# Side-chain swaps in a nanobody against an ASCH domain

The starting design was a 116-residue nanobody (VHH) modelled against an ASCH domain from Enterobacterales. All structures and binding outcomes described here were predicted by computation rather than measured.

Target sequence: MANELLQLVLSGDKTATCGSYASYRQEKSPLLGDYSVILDGRGEPACVIRTLSLRLIRYCDVTAEMAAKEGEGDKSLEFWQQGHRAFFSREGSFAPDMWLVFEEFELVEAI

Starting nanobody: QLQLVESGGGLVQAGGSMRLSCAASGTISYYAMGWHRQAPGKQRELVAKIVGGITIYDDSVKGRFTISRDNTKNTVYLQMNSLKVEDTAVYYCAANHQLERYGFYWGQGTQVTVSS

Co-folded model of the target and the binder:
Amino acid sequence: MANELLQLVLSGDKTATCGSYASYRQEKSPLLGDYSVILDGRGEPACVIRTLSLRLIRYCDVTAEMAAKEGEGDKSLEFWQQGHRAFFSREGSFAPDMWLVFEEFELVEAI
Amino acid sequence: QLQLVESGGGLVQAGGSMRLSCAASGTISYYAMGWHRQAPGKQRELVAKIVGGITIYDDSVKGRFTISRDNTKNTVYLQMNSLKVEDTAVYYCAANHQLERYGFYWGQGTQVTVSS
Repeated sequence: MANELLQLVLSGDKTATCGSYASYRQEKSPLLGDYSVILDGRGEPACVIRTLSLRLIRYCDVTAEMAAKEGEGDKSLEFWQQGHRAFFSREGSFAPDMWLVFEEFELVEAI
Repeated sequence: QLQLVESGGGLVQAGGSMRLSCAASGTISYYAMGWHRQAPGKQRELVAKIVGGITIYDDSVKGRFTISRDNTKNTVYLQMNSLKVEDTAVYYCAANHQLERYGFYWGQGTQVTVSS
């Protein structure tokens, strides 16, 4: 999973990520304009991304256009919904109206 | 889906040592790996975290606990020394990665009980 997502960023297919607002608050999360170093499977720097937008949105309100930017599977909303529901349910946080942080980013440099 | 399974918990006398292990179903070197604990009636709190080569500890465990990882075995460890009754809690392994949704993969937890 993590390696697949990294390759999607490197290819330009993935320009967004989305997670729960609760988790966003619990960690030192990226701020608008921040640069982030993404690690590969050896724990070495693989690329730098820059956060371009952060948006609060409910799980049930995520659109097909937004889901496609995450680049997972066939890029469909249905694939996105299945994966994210499974993730949040395993975390114990899932609700159809839960608040998410939808982050858009650009690839700055492949290393 | 990364799965995490903790082991190594149990009963130990105050002043003793214990090592917890967390076996992951996949490559952990992508992730920030951590240990959290939850004492009865308290909220889950971070104990230790390792990301890349950097380790971070809660002040209450500094100098007594050591987090480490073996990326070739996909395993994270917590070495706990000079244990106190106050360290009694359920200990959870956690993993997160920015690209995999802002959230944590959690283990089921392992009980650590420190008796006086």

Residues are numbered sequentially along each chain, without an antibody numbering scheme.

The nanobody sat on the target mainly through its third binding loop, CDR3. Its Leu99 lay in a hydrophobic patch that included target Leu5, Val9 and Ile38, its Arg101 formed a salt bridge with target Glu72, and its Tyr102 hydrogen-bonded to target Glu103. Further along, binder Phe104 and Tyr105 rested against target Glu27 and Phe87, respectively. The first loop, CDR1, met the target's amino terminus and the loop around target Gly41.

Each candidate was made from the best design so far, the incumbent, and compared with it.

## Isoleucine 56 to aspartate

Swapping isoleucine 56 to aspartate in CDR2 was expected to enhance affinity, and the candidate became the incumbent. A hydrophobic side chain gave way to a negatively charged one, but neither kept in touch with the target, so direct contact did not explain the gain. Elsewhere, binder Leu99 reached target Leu6, and binder Phe104 reached target Ser23.

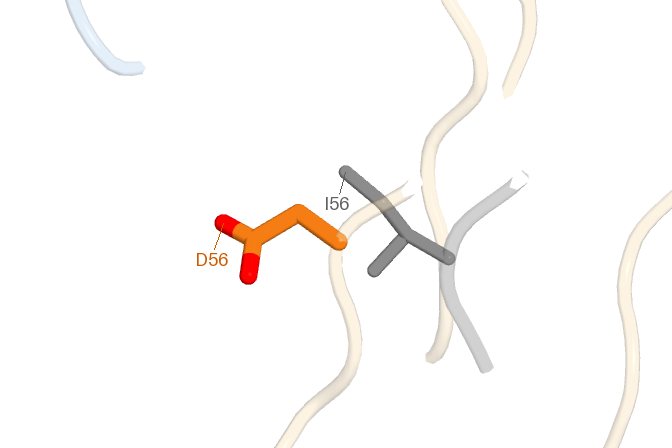
Isoleucine 56 to aspartate, with the old side chain gray and the new one orange; target residues, blue in close-ups, are too distant to appear here. In every panel, a dashed line is a polar contact in that particular model; the text follows the consensus of the predictions, so the two can differ.

## Glycine 103 to glutamine

Predicted affinity rose sharply on changing glycine 103 to glutamine in CDR3, and the swap was carried forward. Glycine had only grazed target Gly19, Ser23, Phe87 and Glu91. Glutamine hydrogen-bonded to target His84 and the backbone of target Cys18, while lying against target Phe87.

Its length and terminal amide probably let it reach polar partners that glycine could not. The nanobody also shifted on the target, bringing its His36, Leu46 and Lys49 against target Glu27.

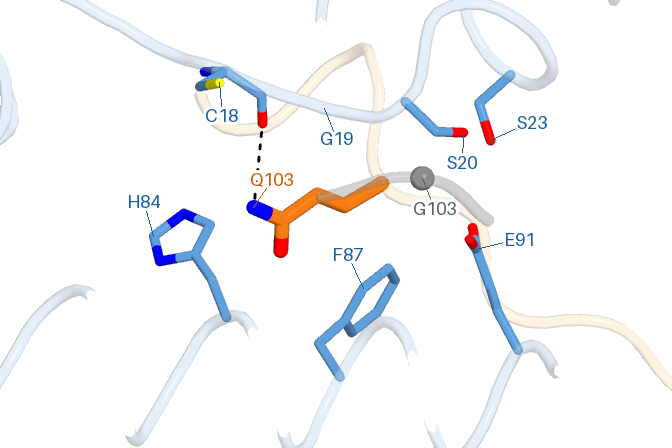
Glycine 103 to glutamine, with target residues including Cys18, His84 and Phe87.

## Serine 29 to alanine

The swap of serine 29 to alanine in CDR1 was predicted to be tolerated, but with no gain the incumbent stayed. Removing the hydroxyl removed a hydrogen bond to the backbone of target Gly41, although alanine still touched that residue. The bond apparently added little, as is common where water can serve as an alternative partner.

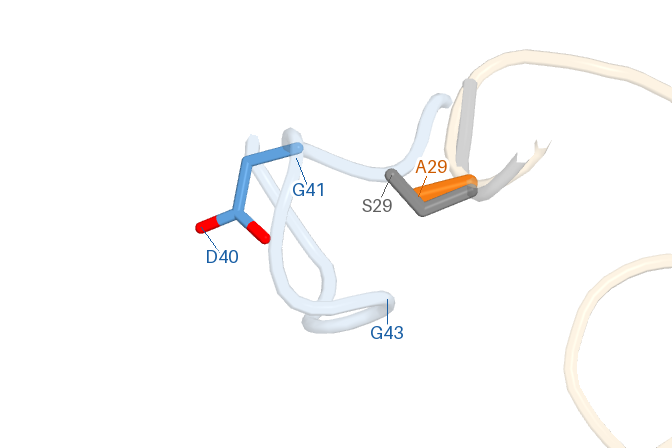
Serine 29 to alanine, beside target Asp40, Gly41 and Gly43.

## Phenylalanine 104 to isoleucine

Changing phenylalanine 104 to isoleucine in CDR3 left predicted affinity about level, and the swap was not kept. The ring had lain along target Ser23, Gln26 and Glu27, and isoleucine maintained contact with Ser23 and Glu27. Binder His36, Leu46 and Lys49 let go of target Glu27, while binder Tyr102 gained a backbone hydrogen bond with target Ser20. An aromatic ring seemed unnecessary at position 104.

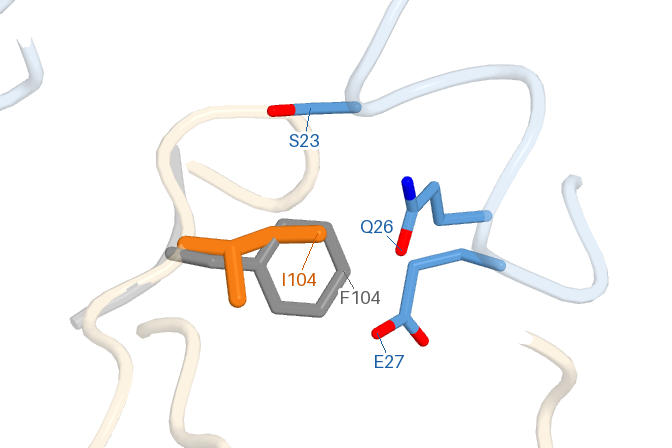
Phenylalanine 104 to isoleucine, with target Ser23, Gln26 and Glu27.

## Tyrosine 30 to alanine

The candidate carrying tyrosine 30 to alanine came out even in the prediction, leaving the incumbent in place. This CDR1 tyrosine had covered target Ala2, Asn3, Asp40 and Gly41, hydrogen-bonding to Asn3 and the Gly41 backbone. Alanine merely brushed the surface. Either the ring's contacts were worth little, or small adjustments compensated, such as a new hydrogen bond from binder Gln98 to the backbone of target Val37.

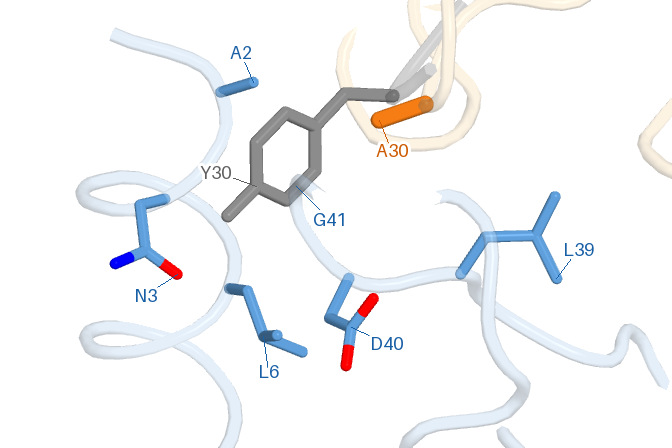
Tyrosine 30 to alanine, near target Ala2, Asn3, Asp40 and Gly41.

## Glutamine 103 to alanine

Shortening glutamine 103 to alanine was predicted to be severely damaging, so glutamine was retained. Alanine still touched target Phe87 but could not hydrogen-bond to target His84 or the Cys18 backbone. This suggested that much of glutamine's value lay in its polar tip.

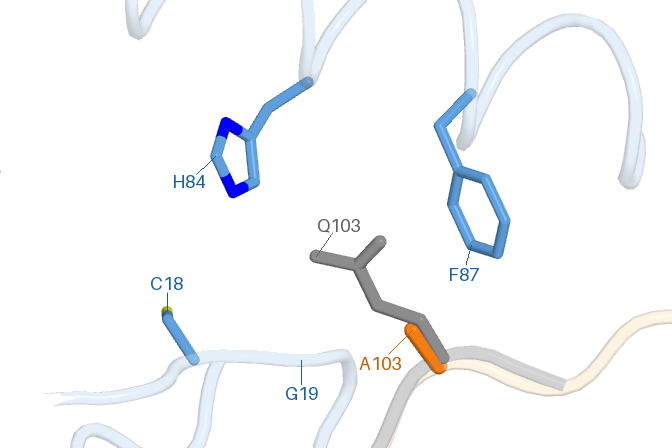
Glutamine 103 to alanine, with target Cys18, Gly19, His84 and Phe87.

## Tyrosine 30 to serine

Swapping tyrosine 30 to serine made little difference to predicted binding, and the incumbent stood. Serine kept a hydroxyl but lost tyrosine's hydrogen bonds, making only glancing contact with target Ala2, Leu39 and Asp40. Binder Gln98 again found the backbone of target Val37. As with alanine, the interface appeared able to manage without a large residue here.

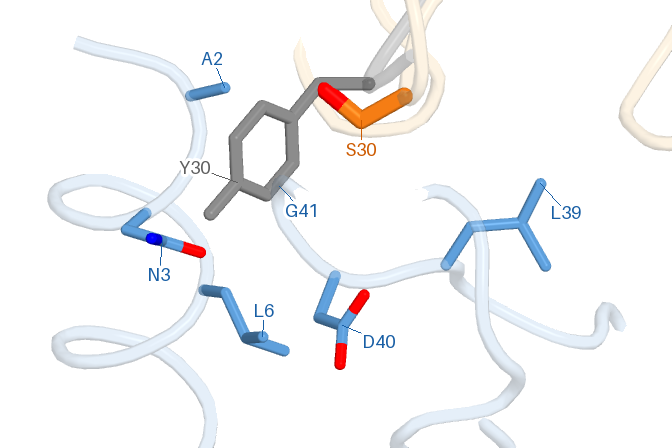
Tyrosine 30 to serine, near target Ala2, Asn3, Leu39 and Asp40.

## Phenylalanine 104 to lysine

The change of phenylalanine 104 to lysine was predicted to be neutral and was not adopted. Lysine gave up the ring's contacts with target Ser23 and Gln26, but lay against target Glu27 and formed a salt bridge with it. Pairing opposite charges may have offset the lost contact, which included that of binder His36 and Lys49 with the same glutamate.

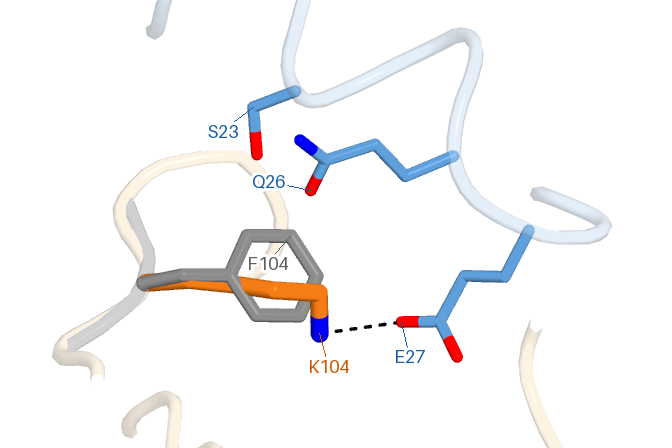
Phenylalanine 104 to lysine, with target Ser23, Gln26 and Glu27.

## Tyrosine 102 to proline

Predicted affinity fell steeply with tyrosine 102 to proline in CDR3, and the candidate was set aside. Tyrosine had fitted against target Thr17, Cys18, Gly19 and Tyr24 and hydrogen-bonded to target Glu103. Proline touched target Phe87 instead, and the nanobody moved on the target. Proline lacks the aromatic ring and hydroxyl and also restricts the backbone, so both lost contacts and altered loop shape may have contributed.

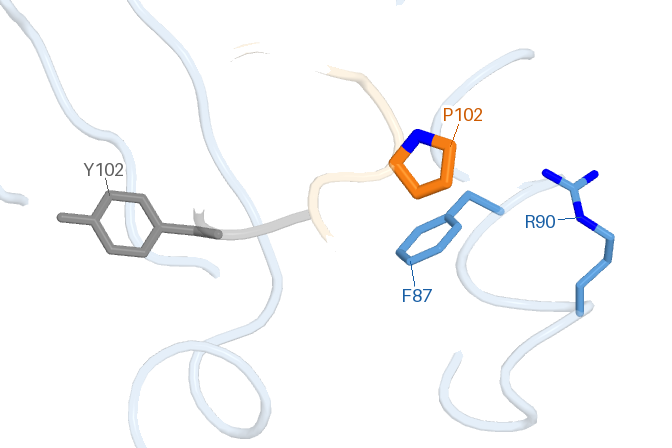
Tyrosine 102 to proline, with the old binder overlaid on the new pose beside target Phe87 and Arg90.

## Leucine 99 to phenylalanine

Enlarging leucine 99 to phenylalanine in CDR3 was expected to reduce affinity greatly, so leucine stayed. It had nestled among Leu5, Leu6 and Val9 on a target helix and Ile38 on a target strand. Phenylalanine lost Val9 but kept the rest, along with the hydrogen bond from its own backbone to target Thr17.

That modest change hardly accounted for so large a penalty. One plausible reading is that a broad, rigid ring fitted this hydrophobic patch less well than a branched chain.

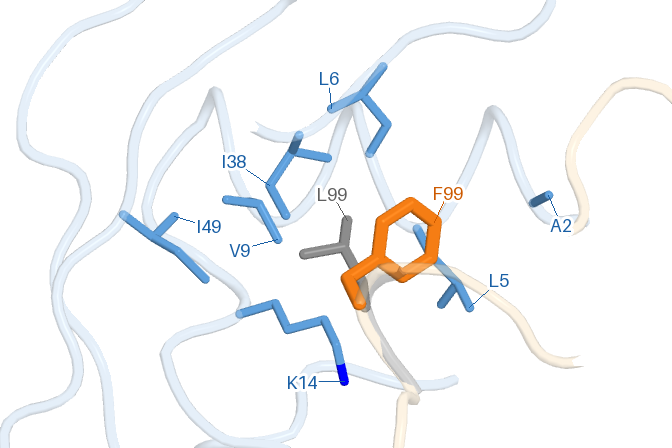
Leucine 99 to phenylalanine, among target residues including Leu5, Leu6, Val9 and Ile38.

## Glutamine 103 to valine

With glutamine 103 to valine, the candidate came out behind in the prediction and was dropped. Valine preserved contact with target Phe87 but offered no polar side chain to target His84 or the Cys18 backbone. The penalty was milder than with alanine, perhaps because extra nonpolar bulk partly compensated for the missing hydrogen bonds.

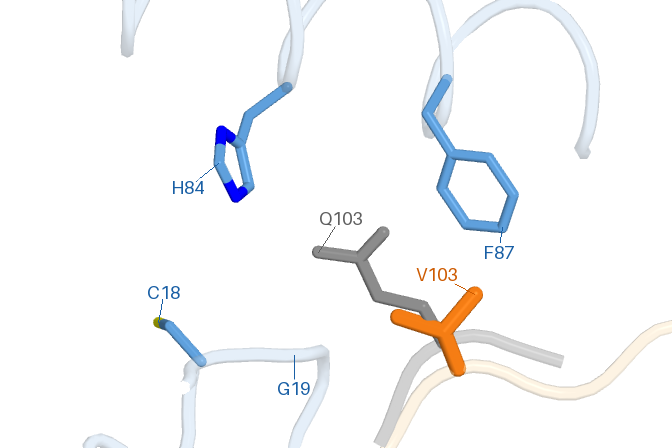
Glutamine 103 to valine, with target Cys18, Gly19, His84 and Phe87.

## Tyrosine 102 to tryptophan

Swapping tyrosine 102 to tryptophan was predicted to diminish binding, and the incumbent held. The larger ring spread to target residues including Pro30, Leu54 and Val101 and hydrogen-bonded to the backbone of target Ser29. However, it left target Thr17 and Cys18 and lost the hydrogen bond to target Glu103. Broader coverage apparently could not replace tyrosine's particular fit.

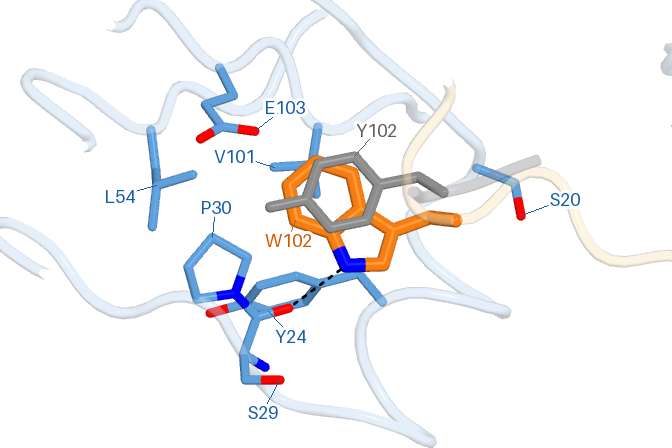
Tyrosine 102 to tryptophan, with target Tyr24, Ser29, Pro30, Leu54, Val101 and Glu103.

## Phenylalanine 104 to serine

Predicted affinity fell on changing phenylalanine 104 to serine, and the swap was discarded. Serine lost target Ser23 and Gln26 and scarcely reached target Glu27. Binder His36, Leu46 and Lys49 also released that glutamate, but they had done so with isoleucine at no net cost. The likelier cause was that serine, unlike isoleucine or lysine, was too small to rest against Glu27 itself.

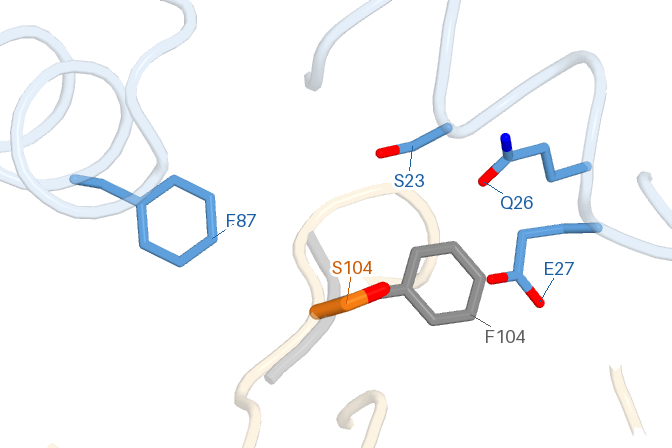
Phenylalanine 104 to serine, with target Ser23, Gln26, Glu27 and Phe87.

## Alanine 32 to valine

The swap of alanine 32 to valine in CDR1 was predicted to be advantageous, giving a new incumbent. Neither residue made lasting contact with the target. Binder His97, however, gained a hydrogen bond and close contact with target Asn3, while binder Tyr30 exchanged its bond to Asn3 for one to the backbone of target Met1. The bulkier valine may have acted indirectly by adjusting how the loops sat.

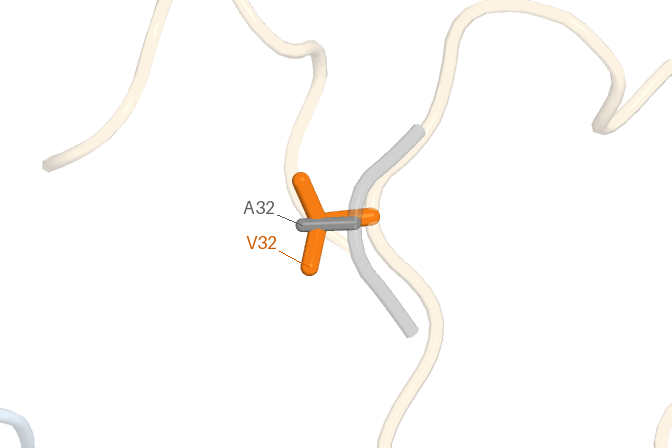
Alanine 32 to valine, with no target residue near enough to be drawn.

## Asparagine 96 to tyrosine

Changing asparagine 96 to tyrosine in CDR3 left expected affinity essentially unchanged, and the swap was not carried forward. Asparagine had no stable partner on the target, whereas tyrosine leaned on target Glu27 and hydrogen-bonded to it. Binder His36 meanwhile lost its own bond to Glu27, so one interaction may simply have replaced another.

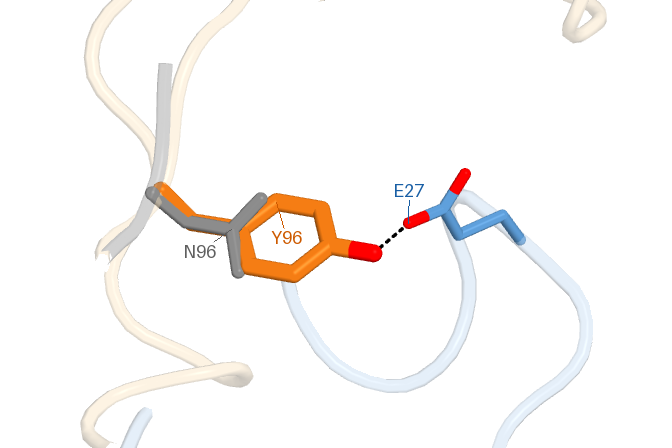
Asparagine 96 to tyrosine, beside target Glu27.

## Glutamine 103 to glycine

Reverting glutamine 103 to glycine put the candidate far behind in the prediction, and glutamine remained. The hydrogen bonds to target Cys18 and His84 vanished, leaving only faint contact with target Ser23 and Phe87. Glutamine's predicted advantage therefore persisted with valine at binder position 32.

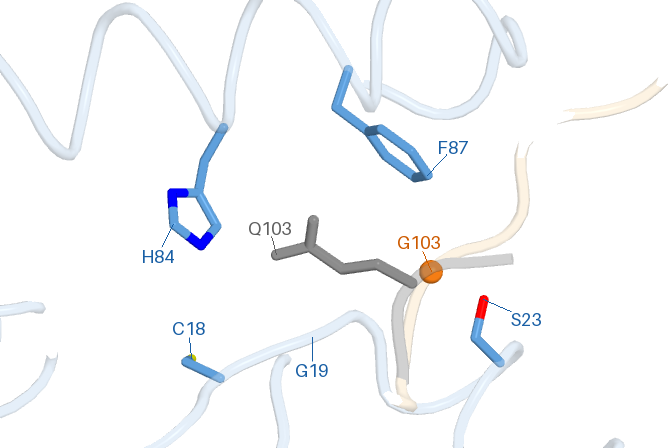
Glutamine 103 to glycine, with target Cys18, Ser23, His84 and Phe87.

## The final design and what the target wants

The best design combined isoleucine 56 to aspartate, glycine 103 to glutamine and alanine 32 to valine. It came out far ahead of the starting design in the prediction, and its interface was modelled with confidence.

Final nanobody: QLQLVESGGGLVQAGGSMRLSCAASGTISYYVMGWHRQAPGKQRELVAKIVGGITDYDDSVKGRFTISRDNTKNTVYLQMNSLKVEDTAVYYCAANHQLERYQFYWGQGTQVTVSS

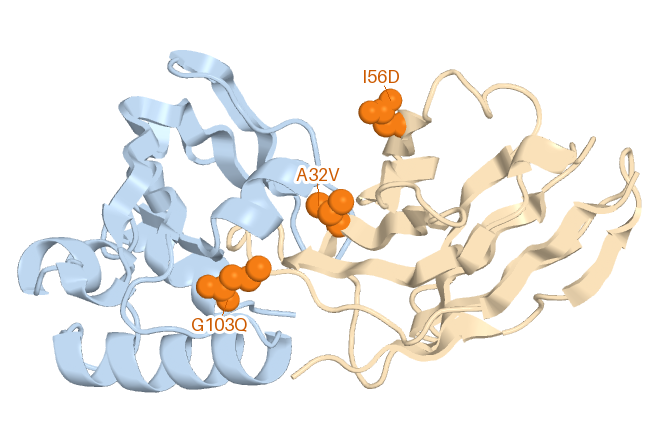
The final complex, with the target pale blue, the binder pale orange and the changed side chains Val32, Asp56 and Gln103 as orange spheres.

The predictions favored an interface carried by CDR3. Binder position 99 did best with leucine against the target's hydrophobic patch of Leu5, Leu6, Val9 and Ile38. Position 102 favored tyrosine, lying along target Thr17 to Gly19 and bonding to target Glu103. Position 103 favored glutamine, long and polar enough to link target His84 and the Cys18 backbone. Position 104 accepted aromatic, aliphatic or positively charged side chains large enough to rest on target Glu27.

Outside CDR3, binder positions 29 and 30 tolerated small residues, and Val32 and Asp56 were favored without steady contacts of their own. The swaps to avoid, according to the predictions, were phenylalanine at 99, proline or tryptophan at 102, glycine, alanine or valine at 103, and serine at 104.